Designing a minibinder against YwqN

The target is the putative NAD(P)H-dependent FMN-containing oxidoreductase YwqN from Eubacteriales, possibly just one domain of it.

Target sequence: MKALLLNGSPREGNTYAALAALKKGFANIENLTIKEIAANDVFVSPCLACEVCHDSGECVFDDDTNDIMDAVVGADVIVFATPVYWWGITAQLKLIIDKFYSRSSQLMECKKQVGIIVVGQMPVEDTQYEIIRKQFECISDYLGWDIAFCNTYSAYDARDLENNADAINEIEGLWNLIK

Starting binder sequence: SLRGLSREERVERALRLASRWMEQNVEAFAAHRLRKLGLDPERDPEGLARQIEEVRESFRRAAERLLQ

Computed backbone of the complex, before any changes:
């Protein structure tokens, strides 16, 4: 089983802490390999909707797109982890998601499990997390992927999540939702 | 409208758009390639110049494969 963790955060902080806890829990899954890609550490050009990929089967740009898409295609479990930026995911994570276009037929033919972790400064009842959840629901429905978990956490300071024992314990237990 | 274009016309149009973007950003692509080689673009201007040509050549090869 292959898990891909897509870290949308542009800096170390609460999203990184969430993924550290997730990886600790995922260590309980036998024969699982984990790959983490931090969206801020890669070079992905914006999708231009040029459609070159429809003839070639891959993005035309010589950046990190095609290596990342190979990892997405090969993953059995994909976890999207992001802070909330203006009621949405980060621009860095969205750049990667837009490149799903380059492999859309292939991605629709593969059943995948999806996890979503969102960390925002607003209370967990804020509309911002529902907007993000609905976006991933639409993407997952379109691709035929199953959402195994979608969890939101409220954190103000960079270390608030790592110091929230209840949240960390919950994230460490999410491996139980992976089939 | 794109609906009135042949596949070949759509591919050529797509390659022109992608080529324009690549050329406008060629230094960023080249710097990325150089960093993957473990080199610093700010300290290796000759290496950066070589990678600019590699980015252009890589794009030409991809375009040629699509038009075969």

All structures and outcomes here are computed predictions about the interface, and none has been tested by experiment.

What happens when the starting binder, the first baseline, takes V11L, W21Y, E27D and F29H? The set is predicted to be damaging. In the binder's first helix, Leu11 adds a contact with the target's Val52, Tyr21 keeps the tryptophan's partners and adds Ser45, and position 27 stays off the interface. The likeliest cost is at position 29, where phenylalanine lies against target residues Phe43, Phe61, Asp62 and Asp63. The more polar histidine keeps only Phe43, plus a new hydrogen bond to Ser45.

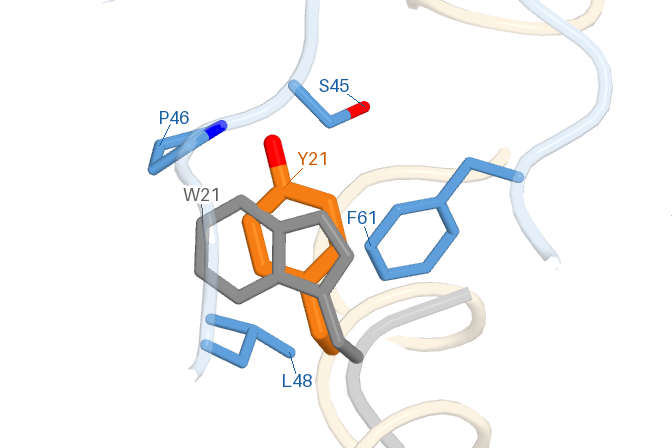
W21Y beside target Ser45, Pro46, Leu48 and Phe61, with the old side chain gray, the new one orange and the target's residues blue. Each close-up shows one of several predicted models, with close polar atoms joined by dashes; a bond that most other predictions lack is treated as absent in the text.

How do V11I, A18Q, A28S and F29H fare? Together they are predicted to be severely damaging. Ile11 trades the target's Asp55 for Val52, and Gln18 hydrogen-bonds to the backbone of target Phe61. Ser28 only grazes target Phe43, while His29 loses Phe61 and Asp62. Contacts with target Leu48 and Cys50 also go, so new polar bonds seem poor compensation for lost hydrophobic contact.

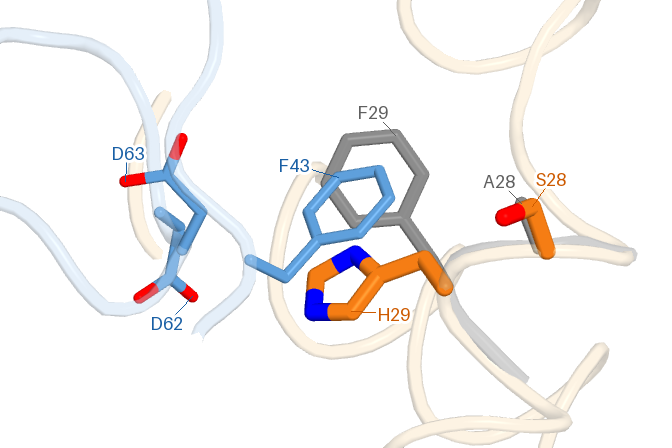
F29H and A28S near target Phe43, Asp62 and Asp63, with the old binder laid onto the new pose.

What about L17R, M22W, F29M and L66Q? This trial is predicted to be very damaging, and the binder cannot be placed reliably. Arginine puts a charge where leucine met the target's Cys50, and tryptophan adds bulk near target Phe61. Position 29 loses its ring, and position 66, in the second helix, turns polar. Any of these could be responsible.

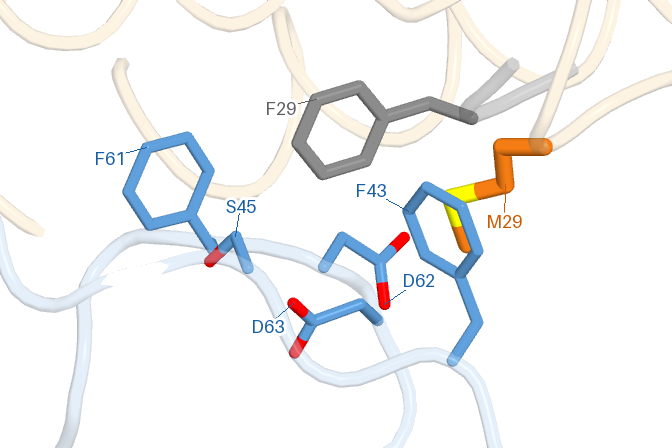
F29M with target Phe43, Ser45, Phe61, Asp62 and Asp63.

What do L2F and M22L do? The pair is predicted to be damaging. Phe2, in the binder's N-terminal loop, just brushes the target's Cys50, and Leu22 gives up methionine's faint contact with target Phe61. Binder Lys36 also loses its salt bridge to target Asp64. The new hydrophobic side chains appear to find little to rest against in this pose.

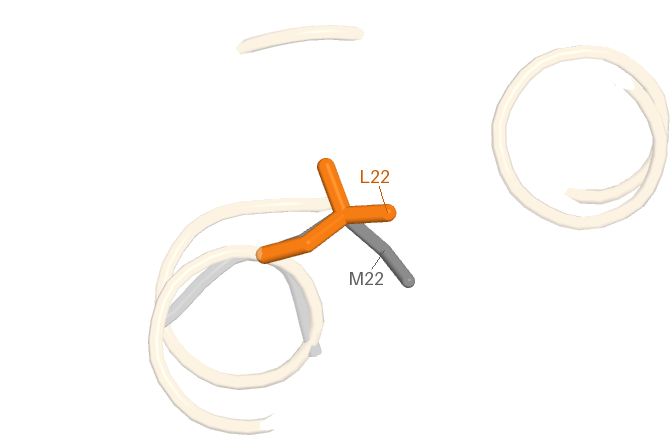
M22L, with the old binder laid onto the new pose and no target residue close enough to draw.

How does the baseline respond to L15A, A18I, R33P and A62S? The combination is predicted to be damaging. Ile18 moves from the target's Phe61 to Cys50 and Val60, Ala15 no longer reaches Val52, and Ser62 loses a light touch on Val60. Pro33 removes a salt bridge to target Asp62 and may distort the helix, since proline cannot donate a backbone hydrogen bond. The bridge from binder Arg7 to target Asp55 disappears too.

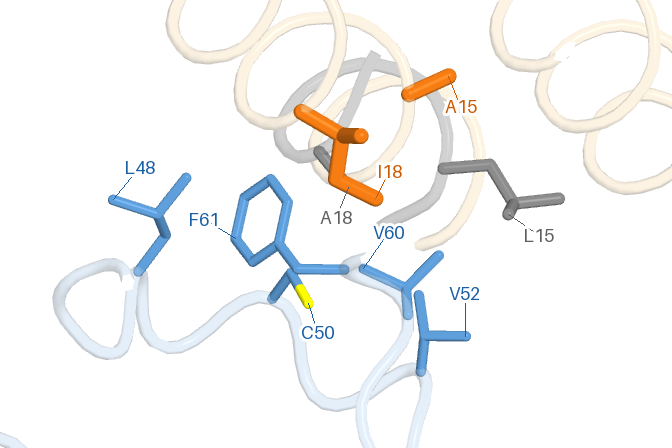
A18I and L15A with target Leu48, Cys50, Val52, Val60 and Phe61.

What follows from L15N with L66Y? These mutations are predicted to be highly damaging, with no dependable binding arrangement. Asparagine puts a polar amide where leucine met the target's greasy Val52. Tyrosine may be too large for the space leucine filled beside target Asp55 and Ser56.

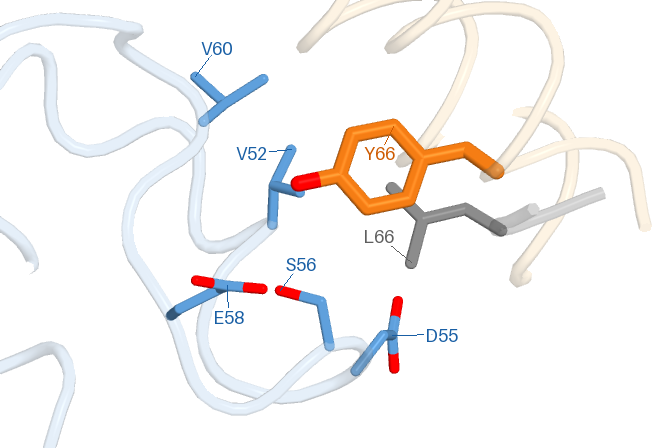
L66Y with target Val52, Asp55, Ser56, Glu58 and Val60.

What is the effect of A14P, L15I, L17I and A28S? The trial is predicted to be severely damaging, and the binder's position becomes uncertain. In the baseline, positions 14 and 15 meet the target's Val52, 17 meets Cys50 and 28 meets Phe43. A proline and two beta-branched isoleucines, all less suited to a helix than the residues they replace, could disturb this stretch.

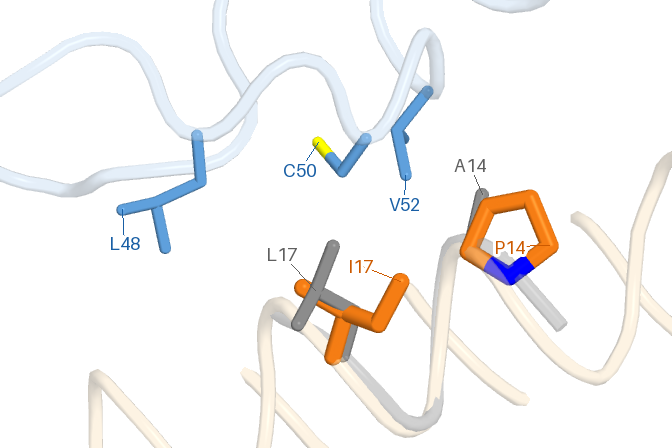
A14P and L17I near target Leu48, Cys50 and Val52.

How do L15K and W21M turn out? They are predicted to be very damaging, leaving no trustworthy complex. Lysine brings a charge to the contact with target Val52. Methionine is hydrophobic but lacks the broad, flat face that tryptophan lays across target Pro46, Leu48 and Phe61.

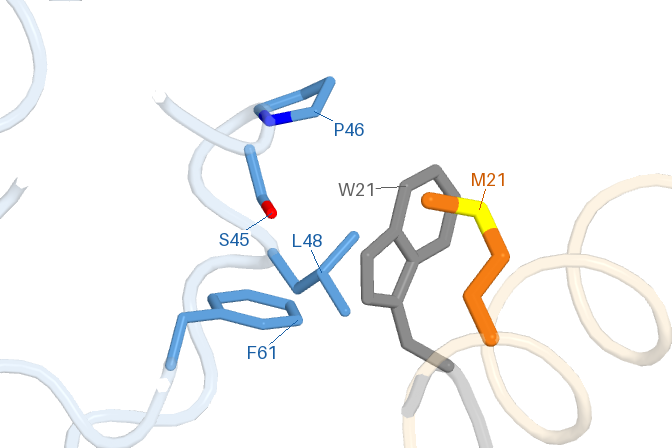
W21M with target Ser45, Pro46, Leu48 and Phe61.

What comes of W21H, M22I and A28S? This set is predicted to be damaging. His21 keeps the target's Leu48 and Phe61 and hydrogen-bonds to Ser45, but lets go of Pro46. Ile22 sits more firmly against target Phe61, and Ser28 still meets Phe43. The smaller ring may cover too little surface, and binder Val11 and Ala18 also lose their contacts with target Asp55 and Phe61, respectively.

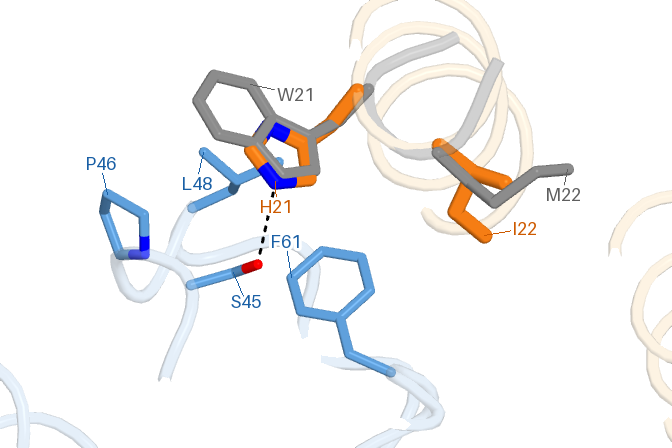
W21H and M22I with target Ser45, Pro46, Leu48 and Phe61.

What if the binder takes R7N, W21L and L66S? The result is predicted to be severely damaging, with no credible placement on the target. Asparagine cannot keep arginine's salt bridge to target Asp55, leucine removes the ring over Pro46, Leu48 and Phe61, and serine offers far less surface to Asp55 and Ser56. Three contact points change at once, so none can be singled out.

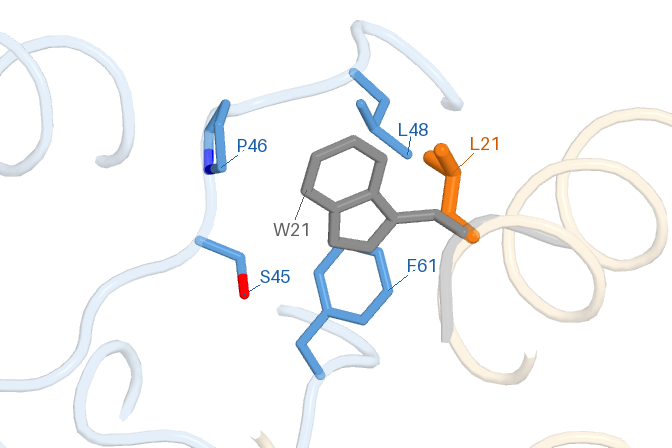
W21L near target Ser45, Pro46, Leu48 and Phe61, with the variant laid onto the earlier design's pose.

How do L2F, L17E, F29L and L66I perform? The group is predicted to be advantageous, and all four enter the baseline. The binder shifts on the target. Phe2 now rests against target Leu48 and Cys50, while Glu17 leaves Cys50 and only skims Leu48. Ile66 exchanges target Asp55 for Glu58 and Val60 while keeping Ser56, and Leu29 retains Phe43 alone.

In the new pose, binder Arg10 hydrogen-bonds to the backbone of target Cys50, Val11 moves to Val52 and Leu15 moves to Val60, though Trp21 loses Pro46. L2F was also in the unsuccessful fourth trial, so any benefit from its ring probably depends on the accompanying mutations and the shift.

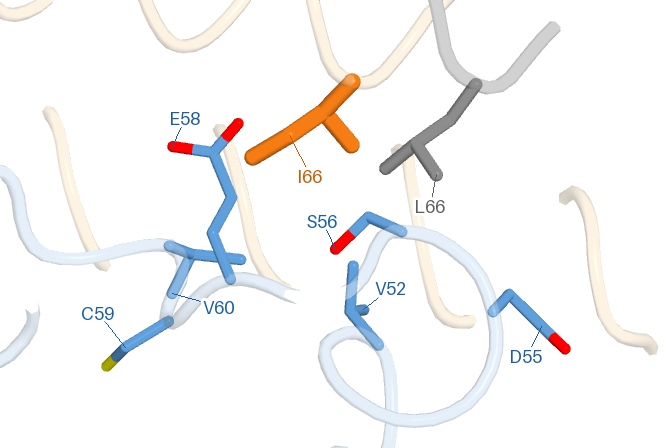
L66I with target Val52, Asp55, Ser56, Glu58, Cys59 and Val60.

What do R7W, K36L, A62P and R65N do to this baseline? They are predicted to be highly damaging, and the docking becomes unreliable. Replacing Arg7 and Arg65 removes salt bridges to the target's Asp55 and Glu58, and Leu36 removes a positive charge near Asp41 and Asp64. Proline may also kink the second helix where alanine meets target Asp62.

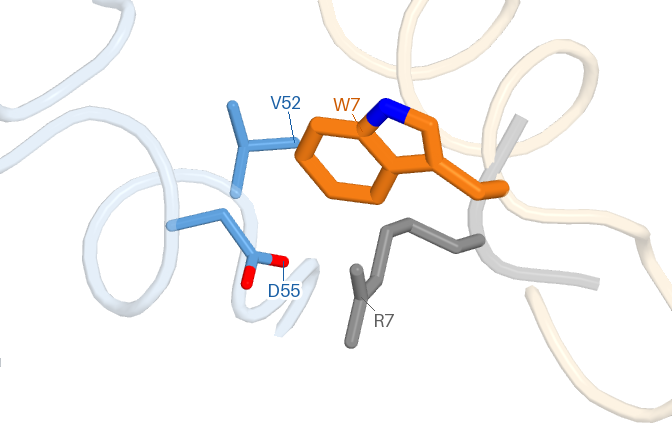
R7W beside target Val52 and Asp55.

What about N25Q with K36E? The pair is predicted to be very damaging, and no convincing complex forms. Glutamine lengthens a side chain already in contact with the target's Phe43. Lys36 only brushes target Asp41 and Asp64, but charges act over a distance, so a glutamate there could be repelled by both.

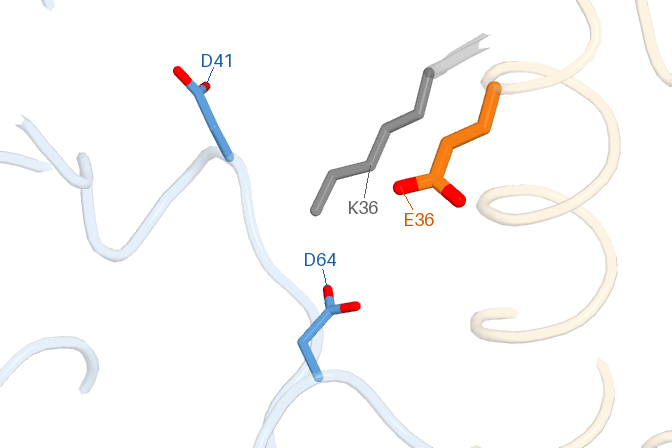
K36E near target Asp41 and Asp64.

Where do W21Y and F59R lead? They are predicted to be advantageous, and both are carried forward. Tyr21 keeps the target's Ser45 and Phe61 and exchanges Phe43 for Pro46. Arg59 gives up phenylalanine's side-chain contacts with target Phe61 and Asp62, and a backbone hydrogen bond links it to Asp62. Its charge may suit this acidic loop, although no salt bridge appears.

Binder Met22 also gains target Phe61 and Asp63, while Ala28 loses Phe43. W21Y fared differently in the first trial, with other partners and another baseline, so tyrosine alone cannot take the credit.

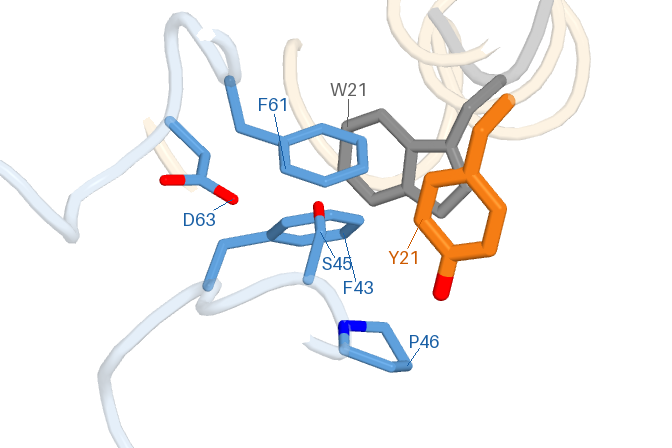
W21Y with target Phe43, Ser45, Pro46, Phe61 and Asp63.

How does the binder handle R10K, E17Q, L29T and R65G? These mutations are predicted to be severely damaging, leaving its placement unresolved. Lys10 and Gln17 are modest changes beside the target's Cys50 and Leu48. Threonine offers target Phe43 less hydrophobic surface than leucine, and glycine both removes the salt bridge to Glu58 and may loosen the second helix.

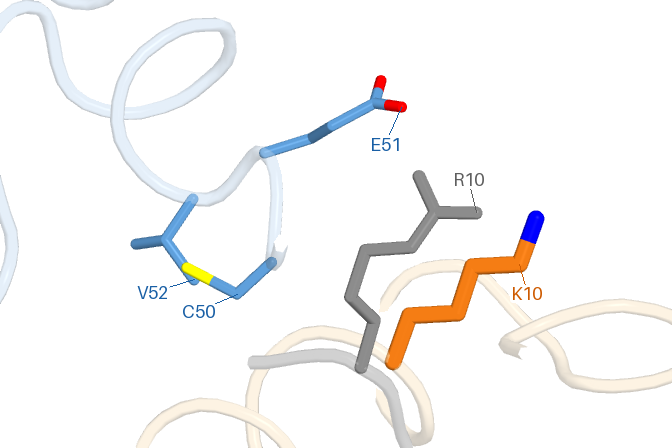
R10K beside target Cys50, Glu51 and Val52.

What happens with M22V and R65A? This trial is predicted to be strongly damaging. Val22 loses methionine's contacts with the target's Phe61 and Asp63, probably because it is too short, and Ala65 loses the bridge to Glu58. Binder Ala28 regains target Phe43, but Asn25 leaves it, Tyr21 leaves Pro46, and Arg33 drops its hydrogen bond to the Asp62 backbone.

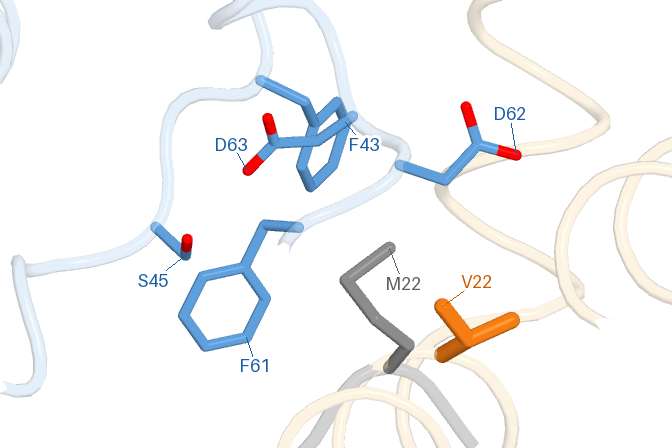
M22V with target Phe43, Ser45, Phe61, Asp62 and Asp63.

What do M22L, L34M and L37A bring? They are predicted to be advantageous, and all three join the baseline. Leu22 keeps the target's Phe61 and swaps Asp63 for Asp62, whereas in the fourth trial, before the pose shifted, it had no steady contact. Positions 34 and 37 stay off the interface before and after, so the contacts do not fully explain the gain.

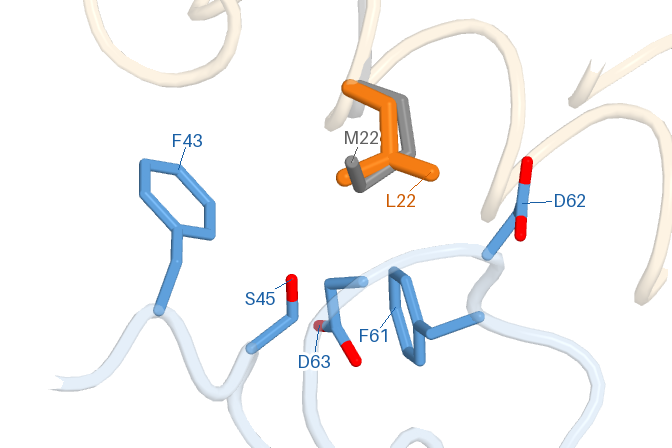
M22L with target Phe43, Ser45, Phe61, Asp62 and Asp63.

This design is the best overall, with a confidently modelled interface predicted to be far better than the starting one. It carries L2F, L17E, W21Y, M22L, F29L, L34M, L37A, F59R and L66I.

Final binder sequence: SFRGLSREERVERALREASRYLEQNVEALAAHRMRKAGLDPERDPEGLARQIEEVRESRRRAAERILQ

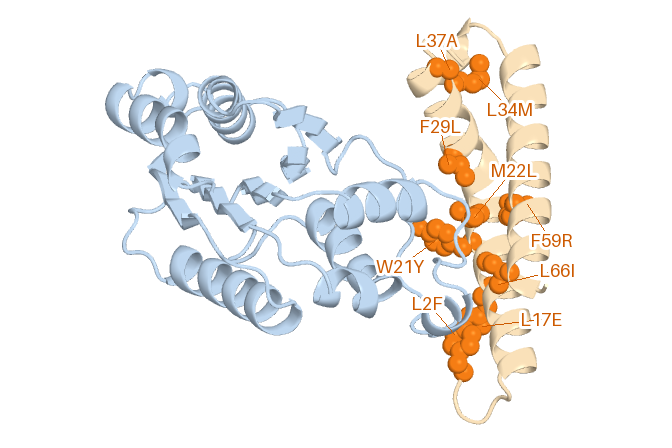
The final complex, with the target pale blue, the binder pale orange and the side chains that differ from the start as orange spheres.

So what does this target want from a binder? The predictions favor a largely hydrophobic core of contacts. Binder Phe2 covers target Leu48 and Cys50, Val11 meets Val52, and Leu15, Ala18 and Ile66 gather around Val60. Position 21 does best with a large aromatic ring over target Pro46 and Phe61. Position 22 suits leucine or methionine against Phe61, and position 29 a sizeable hydrophobic side chain against Phe43.

Around that core, the predictions favor positive and hydrogen-bonding groups facing the target's acidic residues. Binder Arg7 pairs with Asp55, Arg65 with Glu58 and Lys36 with Asp41. His32 bonds to target Asp64, and Arg33, Ser58 and Arg59 to Asp62.

Because every trial combines mutations, the warnings are inferences. The predictions argue against helix prolines, polar side chains at binder positions 15, 29 and 66, a smaller or non-aromatic replacement for the tryptophan or tyrosine at 21, and loss of positive charge at 7, 36 or 65.